# Tuning an antibody Fv against a plasmid stabilization protein

The starting design is an antibody Fv that sits across the helices of a plasmid stabilization protein from Gammaproteobacteria, with its heavy chain supplying most of the interface. All structures and binding effects described here are computed, and none has been measured.

Target sequence: MSYSFHPAAEAELLESVGYYESRVAGLGGTLIREFETLARLISDAPRAWQVELTPDIRKAPLQRFPLSIIYREQTGNVQILAIAHERRRPQYWLNRFHKS

Starting design: VH: EVQLVESGGGLVQPGGSLRLSCAASGFTFEYNTMNWVRQAPGKGLEWVGQIRPKYLGGTTHYAESVKGRFTISRDDSKNSLYLQMNSLKTEDTAVYYCARLISPPGSEKDYWGQGTTVTVSS VL: DIVMTQTPLSLSVTPGQPASISCKSSQSLLDSDGKNLLNWVLQKPGQSPQRLIYEASNRDSGVPDRFSGSGSGTDFTLKISRVEAEDVGVYYCMQSLELFTFGQGTKLEIK

Predicted complex (target, then binder):
């Protein structure tokens, strides 16, 4: 199974990778590897993580970063809606899921 | 310090081809979306296209004015961005900039090269 | 396609006086999060472009506070409270909601 990005989620990941890399050389690469590992696990078992917004929007936390993948299962695909920092307002990404 | 250095510009006839290069240093090139932007003589800036990093699929997007004629590629091992331009028209005459346009706010800024000049003329 | 329209296209200002540049987009630049994805870019004579403002109103690091951006949706404004000789150049608005599109540019000159 594959995954895709909402444009705002892609921008969030790009920003996060750049931010962490600017603080510690190599940390952006660590974030990329954790993201890819978690995205693959989500793609293999999309219902394994807690529902964040009923019925089908879920949240999967990264291990080493204060970030979570917010996603939904669609038509044979996982759509990543956000790369959410834990200090952001809950469900700040709510308007993204109405844009297919 | 961050540097983007374009090369490969020159004079070419209509219908011809040219390949531009951009050598990057001072930042982690492979993590970044890279862009080409051009500026015709006496005119404004025009976005040409982009290529995303490999971890975002390595996909490309193009302005309608160049779609089908221009191809953007990257070689992360050489920190290099390329623009292959085919079927060149006189309206493609411009200074071509290599750029990172979307930077995180407050911690990084945009980066632009100095540009390389392409002249398409009989 | 998002069309960006700047007015005026040319502006001649006495040093120390304010300047104002308008940018209108053919569709809203509000993203899903309520951010206005509008940027202001300056190209000084003989130099490469450089971003001044992102997300309509946020100054980049090192940009003097006499530059301010405002606006929302489709209508945006860049203001320079007191124009200085170093402010000469061409100012572009650039949308970043759907790829990128530049306005035509506004040439600022000192008279």
């Amino acid at each position: 199974m594959s995954y895709s990005f909402h444009p705002a989620a892609e921008a969030e990941l790009l920003e996060s990778v750049g931010y962490y890399e600017s603080r510690v050389a190599g940390l952006g690469g660590t974030l990329i590897r954790e993201f890819e590992t978690l995205a693959r696990l989500i793609s293999d078992a999309p219902r394994a993580w807690q529902v964040e917004l009923t019925p089908d929007i879920r949240k999967a936390p990264l291990q080493r970063f204060p970030l979570s993948i917010i996603y939904r299962e669609q038509t044979g695909n996982v759509q990543i809606l956000a790369i959410a920092h834990e200090r952001r307002r809950p469900q700040y990404w709510l308007n993204r899921f109405h844009k297919s | 310090e961050v540097q983007l250095v374009e090369s490969g510009g020159g004079l070419v006839q209509p219908g011809g081809s040219l390949r531009l290069s951009c050598a990057a240093s001072g930042f982690t090139f492979e993590y970044n979306t890279m862009n080409w932007v051009r500026q015709a003589p006496g005119k404004g800036l025009e976005w040409v296209g982009q290529i995303r990093p490999k971890y975002l699929g390595g996909t490309t997007h193009y302005a309608e004015s160049v779609k089908g004629r221009f191809t953007i590629s990257r070689d992360d091992s050489k920190n290099s961005l390329y623009l292959q331009m085919n079927s060149l028209k006189t309206e493609d005459t411009a200074v071509y900039y290599c750029a990172r346009l979307i930077s995180p706010p407050g911690s990084e800024k945009d980066y632009w090269g100095q540009g390389t000049t392409v002249t398409v003329s009989s | 396609d998002i069309v960006m329209t700047q007015t005026p296209l040319s502006l001649s200002v006495t040093p120390g006086q304010p300047a104002s540049i308008s940018c209108k987009s053919s569709q809203s630049l509000l993203d899903s999060d309520g951010k206005n994805l509008l940027n202001w870019v300056l190209q000084k004579p003989g130099q490469s472009p450089q971003r001044l403002i992102y997300e309509a109103s946020n100054r980049d690091s090192g940009v003097p506070d006499r530059f301010s951006g405002s606006g929302s949706g489709t209508d945006f404004t860049l203001k320079i409270s007191r124009v200085e000789a170093e402010d000469v150049g061409v100012y572009y608005c650039m949308q970043s909601l759907e790829l990128f599109t530049f306005g035509q540019g506004t040439k600022l000159e000192i008279k």

Numbering is sequential along each chain. The prefixes H: and L: mark the antibody's heavy and light chains, and target residues have no prefix.

In CDR-H1, H:Tyr31 lies against Val17, Glu21, Gly28, Gly29 and Ile32 and hydrogen-bonds to the Gly29 backbone. From CDR-H2, H:Arg52 forms a salt bridge with Glu10, H:Tyr55 covers Leu13, Val17 and Ile32, and H:Leu56 meets Phe5, Glu10 and Leu14. H:Pro104 of CDR-H3 rests on Glu15. In CDR-L1, L:Ser32 touches the target's loop residue Arg96, while L:Asp33 forms a salt bridge with it but sits near the like-charged Glu12.

Each mutant is compared with the reference, the best design up to that point, which at first is the starting design.

## The heavy chain on the helices

H:Y31K + L:S32H sharply decreases predicted affinity. A flexible cation replaces the ring lying over Gly28 and Gly29, and an imidazole replaces the serine beside Arg96. The mutant cannot be placed reliably on the target, so its contacts are unknown and neither change can be singled out.

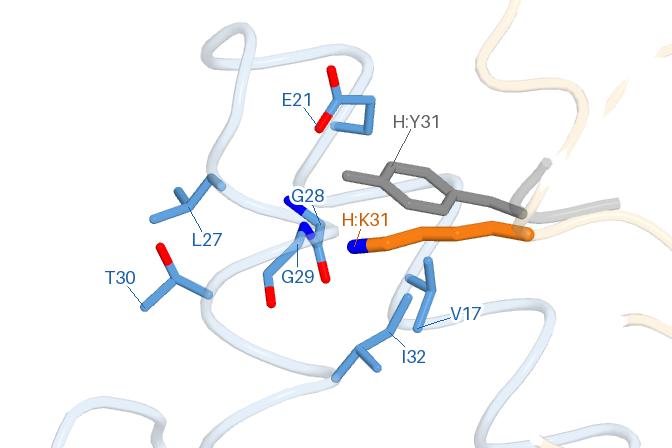
H:Y31K overlaid on the reference pose near Val17, Glu21, Gly29 and Ile32, with the old side chain gray, the new one orange and target residues blue. These views use one predicted model apiece and draw its polar contacts as dashes; the text follows the consensus of the predictions, so the two can differ.

With H:Y31H + H:L56M, predicted affinity again decreases steeply. Histidine offers a smaller, more polar ring than tyrosine, and methionine is more flexible than the leucine against Phe5 and Leu14. Either could loosen the fit, but there is no trustworthy pose to check.

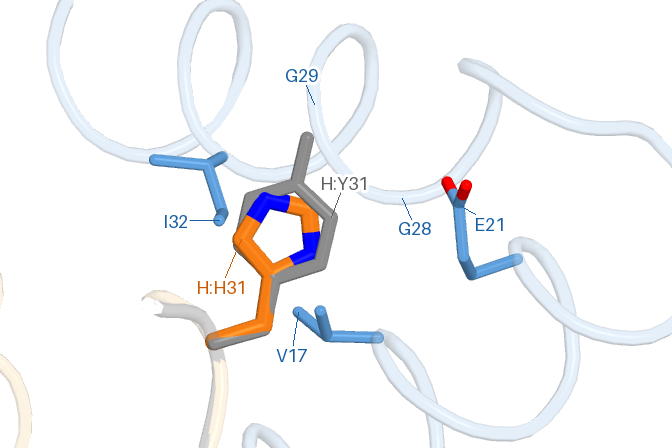
H:Y31H overlaid on the reference pose, with Val17, Glu21, Gly28, Gly29 and Ile32.

H:R52S + H:Y55V also brings a large decrease in predicted affinity. Serine cannot reproduce the salt bridge to Glu10, and valine has far less surface than tyrosine to lay over Leu13, Val17 and Ile32. Both are plausible costs, although the mutant's placement is uncertain.

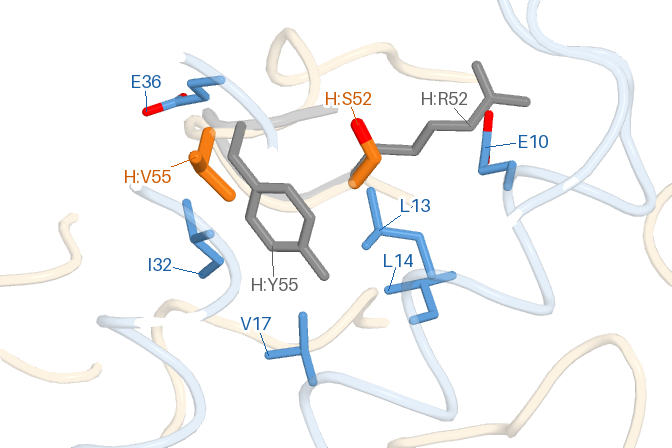
H:R52S + H:Y55V overlaid on the reference pose, facing Glu10, Leu13, Val17 and Ile32.

## CDR-L1 and the target's loops

L:S32N decreases predicted affinity. The small hydroxyl side chain against Arg96 becomes a larger neutral amide. No dependable pose emerges, so contacts cannot explain the loss.

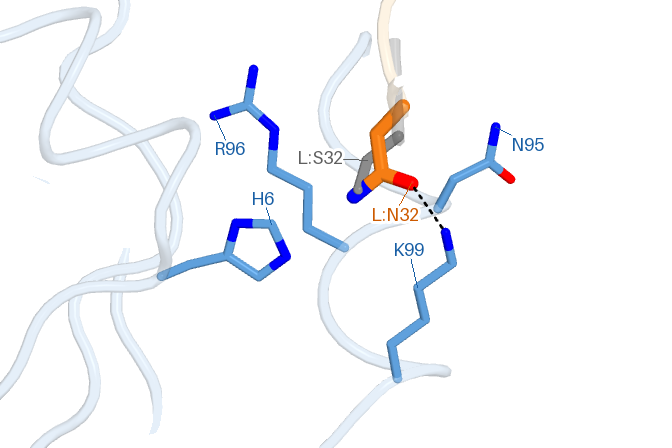
L:S32N beside His6, Asn95, Arg96 and Lys99.

L:S32D increases predicted affinity greatly, and this mutant becomes the reference. Aspartate keeps the Arg96 contact and also touches His6, to which it hydrogen-bonds. Its neighbour L:Asp33 no longer sits close to Glu12. Since asparagine is nearly the same size and does not help, the negative charge is probably what suits this site beside a histidine and an arginine.

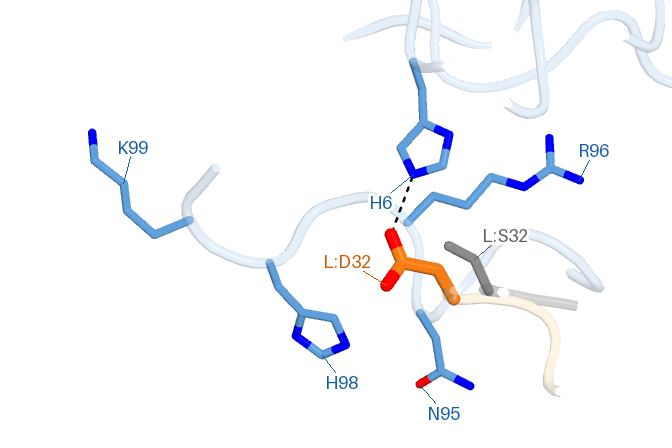
L:S32D among His6, Asn95, Arg96, His98 and Lys99.

## CDR-H3 and CDR-H1 along the helical face

Predicted affinity decreases strongly with H:P105D. In the reference, this CDR-H3 proline lies against Ala11 and Glu15. The mutant has no well-defined pose, but a carboxylate here would plausibly be repelled by Glu15 and nearby Glu12.

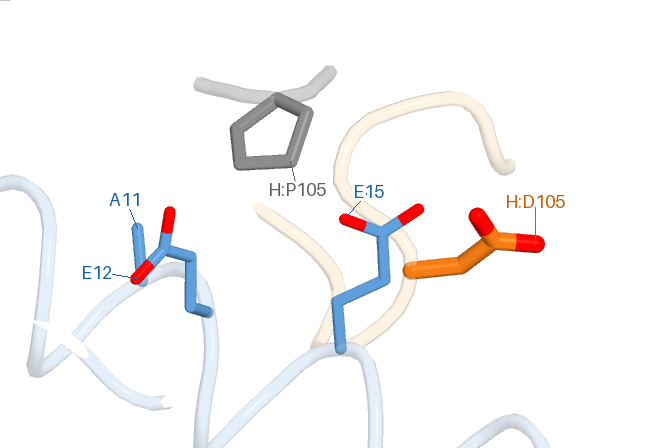
H:P105D overlaid on the reference pose, near Ala11, Glu12 and Glu15.

H:Y31N + H:E108T produces another large decrease in predicted affinity. Of the tyrosine's broad footprint, asparagine retains only Ile32, and the hydrogen bond to Gly29 is gone. In CDR-H3, H:Glu108 only grazes Gly18, and threonine finds no lasting partner. The tyrosine looks like the greater loss, though the pair does not isolate it.

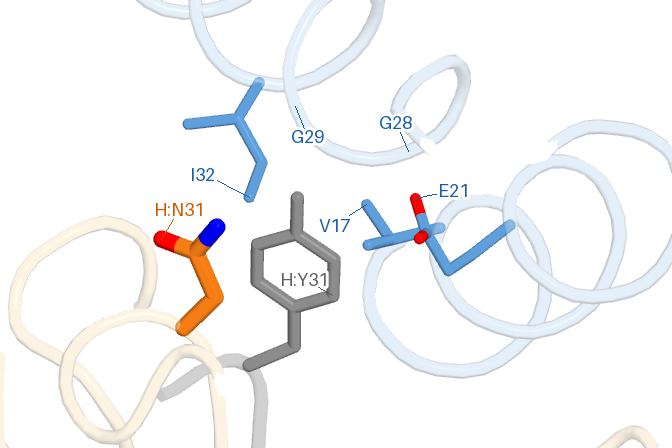
H:Y31N opposite Val17, Glu21, Gly28, Gly29 and Ile32.

For H:P104R + H:E108L, predicted affinity increases, and both changes join L:S32D in the reference. The proline, which by now only brushes Ala11, gives way to an arginine resting on Pro7 and Ala11. Leucine settles against Leu14 and Glu15, whereas glutamate hardly reaches the target. Elsewhere, H:Tyr31 gains a hydrogen bond to Glu21 and H:Leu56 leaves Leu14. Fuller packing and less negative charge facing an acidic helix may both contribute.

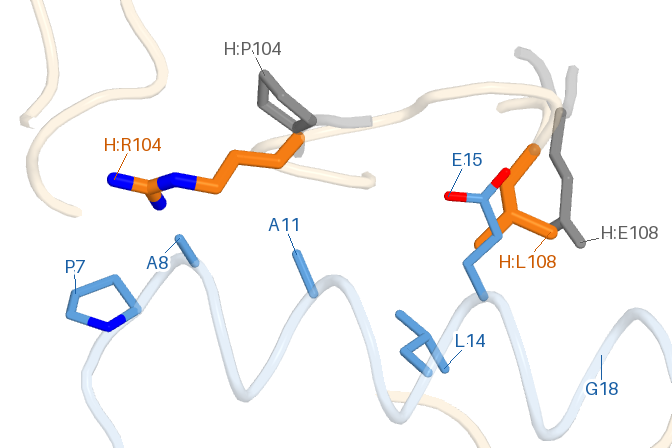
H:P104R + H:E108L alongside Pro7, Ala11, Leu14, Glu15 and Gly18.

## The surface around Val17 and Ile32

H:Y31R + H:L56F decreases predicted affinity by a wide margin. Arginine keeps Val17 and Ile32 and forms a salt bridge with Glu21, but gives up both glycines and the backbone hydrogen bond. Phenylalanine adds Leu13 to the leucine's contacts with Phe5 and Glu10. These gains apparently cannot replace a flat ring over the glycines, whose lack of side chains leaves the helix backbone accessible, although the bulkier phenylalanine may carry its own cost.

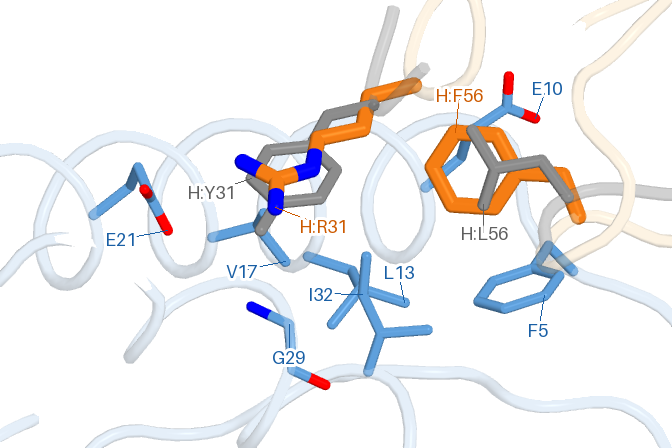
H:Y31R + H:L56F with Phe5, Glu10, Leu13, Val17, Glu21 and Ile32.

A large decrease in predicted affinity follows H:Y31A + H:L56V. Alanine only skims Leu14, Val17 and Ile32 and cannot make the tyrosine's hydrogen bonds. Valine preserves the contacts with Phe5 and Glu10, so suspicion falls mainly on the missing ring. A new backbone hydrogen bond between H:Tyr55 and Tyr3 does not compensate.

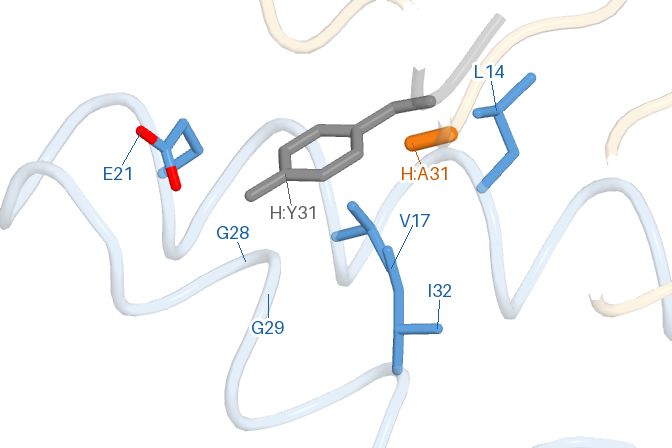
H:Y31A facing Leu14, Val17, Glu21, Gly29 and Ile32.

On its own, H:Y55L decreases predicted affinity. The reference tyrosine spans Leu13 and Ile32, whereas leucine reaches only Ile32. The hydrogen bond from H:Tyr31 to Glu21 and the contact of H:Leu108 with Leu14 also disappear. Hydrophobicity alone seems insufficient at this CDR-H2 position, where reach and shape probably matter too.

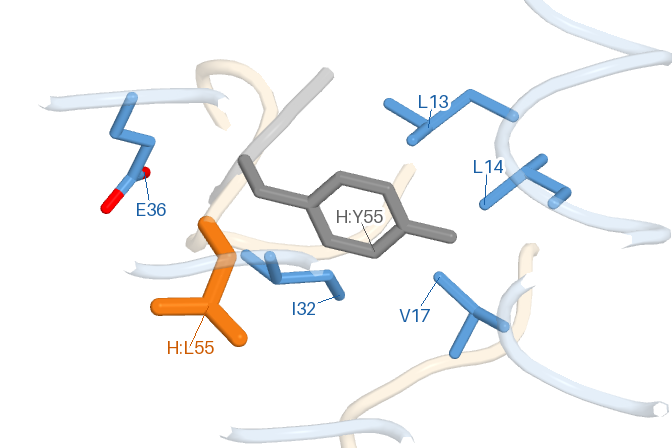
H:Y55L near Leu13, Leu14, Val17, Ile32 and Glu36.

With H:Y55S + H:L108F, the decrease in predicted affinity is severe. Serine likewise keeps Ile32 and loses Leu13, while the CDR-H3 phenylalanine stays on Glu15 but trades Leu14 for Gly18. H:Tyr31 loses Glu21 altogether. Poorer coverage of the target's leucines is a reasonable explanation, and both changes play a part in that coverage.

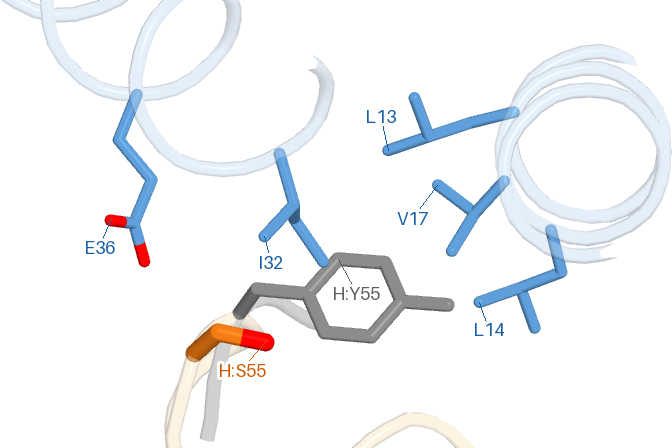
H:Y55S with Leu13, Leu14, Val17, Ile32 and Glu36.

H:Y55F + H:R104V decreases predicted affinity as well. Phenylalanine holds Leu13 and Ile32 and adds Leu14, while valine keeps Ala11 but loses Pro7. Leu14 regains H:Leu56 and loses H:Leu108, and the H:Tyr31 hydrogen bond to Glu21 lapses. With the ring's packing preserved, the cost could lie in the missing hydroxyl or in the arginine's lost length and charge.

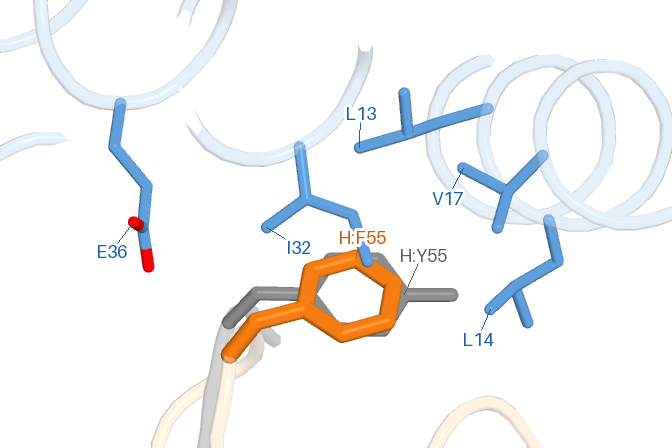
H:Y55F beside Leu13, Leu14, Val17, Ile32 and Glu36.

## Ala11, Glu15 and the surrounding sites

H:R104W + H:P105G increases predicted affinity, and both changes are carried into the reference. Tryptophan gives up Pro7 but spreads across Ala11, Leu14 and Glu15, hydrogen-bonding to the glutamate. H:Ser107 gains a backbone hydrogen bond to Glu15, H:Leu56 recovers Leu14, and H:Leu108 shifts from Leu14 to Gly18, while H:Tyr31 loses its hydrogen bond to Glu21. Neither H:Pro105 at this stage nor its replacement touches the target steadily. Glycine may let the loop accommodate the indole, but its contribution cannot be separated.

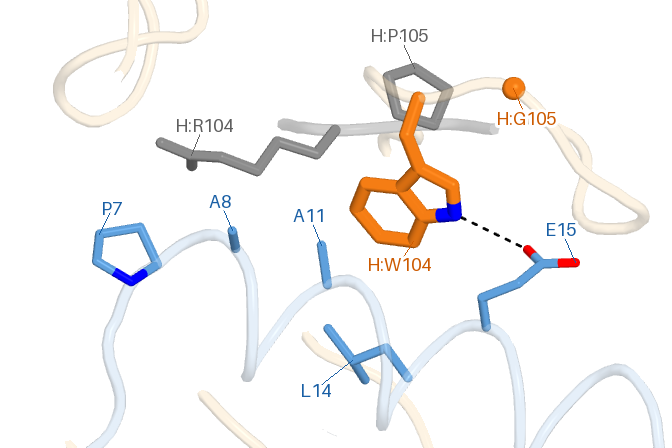
H:R104W + H:P105G next to Pro7, Ala8, Ala11, Leu14 and Glu15.

Predicted affinity decreases with H:Y55W + H:W104N. In CDR-H2, tryptophan keeps Leu13 and Ile32 and adds Leu14, but loses Val17 and Glu36, which the tyrosine reaches in this reference. In CDR-H3, asparagine retains only Ala11, and Glu15 loses its hydrogen bonds to both the indole and the H:Ser107 backbone. The looser hold on Glu15 is a likely contributor.

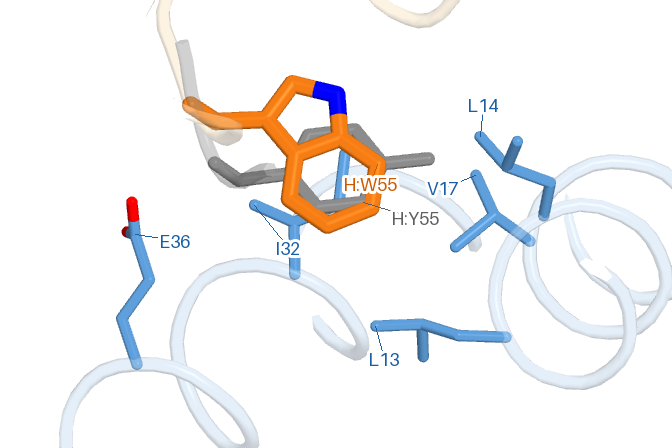
H:Y55W among Leu13, Leu14, Val17, Ile32 and Glu36.

H:W104L + L:D33H gives a steep decrease in predicted affinity. Leucine touches Ala11, Glu12 and Glu15 but loses Leu14, and the hydrogen bonds to Glu15 from this position and H:Ser107 vanish. Histidine abandons the Arg96 salt bridge, instead hydrogen-bonding to Glu12 and Arg88 and touching Tyr92. L:Asp32 takes over the salt bridge but comes close to Glu12. The new contacts apparently fail to offset that repulsion and the losses around Glu15.

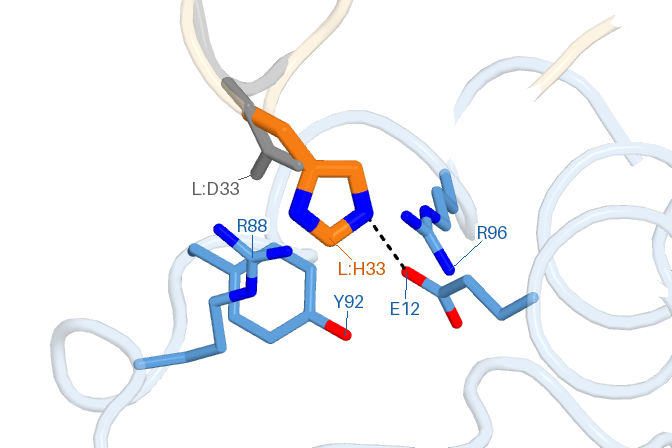
L:D33H with Glu12, Arg88, Tyr92 and Arg96, the reference antibody overlaid on the mutant's pose.

## The whole interface

The best design overall carries H:P104W + H:P105G + H:E108L + L:S32D relative to the start. Its predicted affinity is far higher, and its interface is modelled with confidence.

Final design: VH: EVQLVESGGGLVQPGGSLRLSCAASGFTFEYNTMNWVRQAPGKGLEWVGQIRPKYLGGTTHYAESVKGRFTISRDDSKNSLYLQMNSLKTEDTAVYYCARLISWGGSLKDYWGQGTTVTVSS VL: DIVMTQTPLSLSVTPGQPASISCKSSQSLLDDDGKNLLNWVLQKPGQSPQRLIYEASNRDSGVPDRFSGSGSGTDFTLKISRVEAEDVGVYYCMQSLELFTFGQGTKLEIK

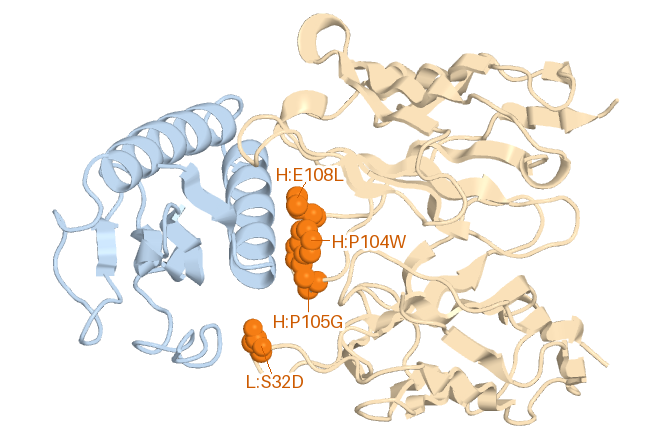
The final complex, with the target pale blue, the antibody pale orange and side chains that differ from the start as orange spheres.

The predictions favor aromatic side chains on this target's helices. H:Tyr31 covers the surface around Gly28 and Gly29 and bonds to its backbone, while H:Tyr55 spans Leu13, Val17 and Ile32. Every mutant replacing either has lower predicted affinity, although only H:Y55L tests such a replacement alone. Beside them, the favored design keeps a cation, H:Arg52, at Glu10 and an aliphatic side chain, H:Leu56, on Phe5 and Leu14.

In CDR-H3, the preferred combination is a large ring able to hydrogen-bond, H:Trp104, with flexible H:Gly105, polar H:Ser107 and nonpolar H:Leu108, arranged around Glu15. In CDR-L1, the predictions favor carboxylates, L:Asp32 and L:Asp33, facing His6 and Arg96. They argue against acidic CDR-H3 residues facing the glutamate-rich helix, against shrinking the aromatic contacts, and against assuming that a new salt bridge or hydrogen bond will repay the loss of an established fit.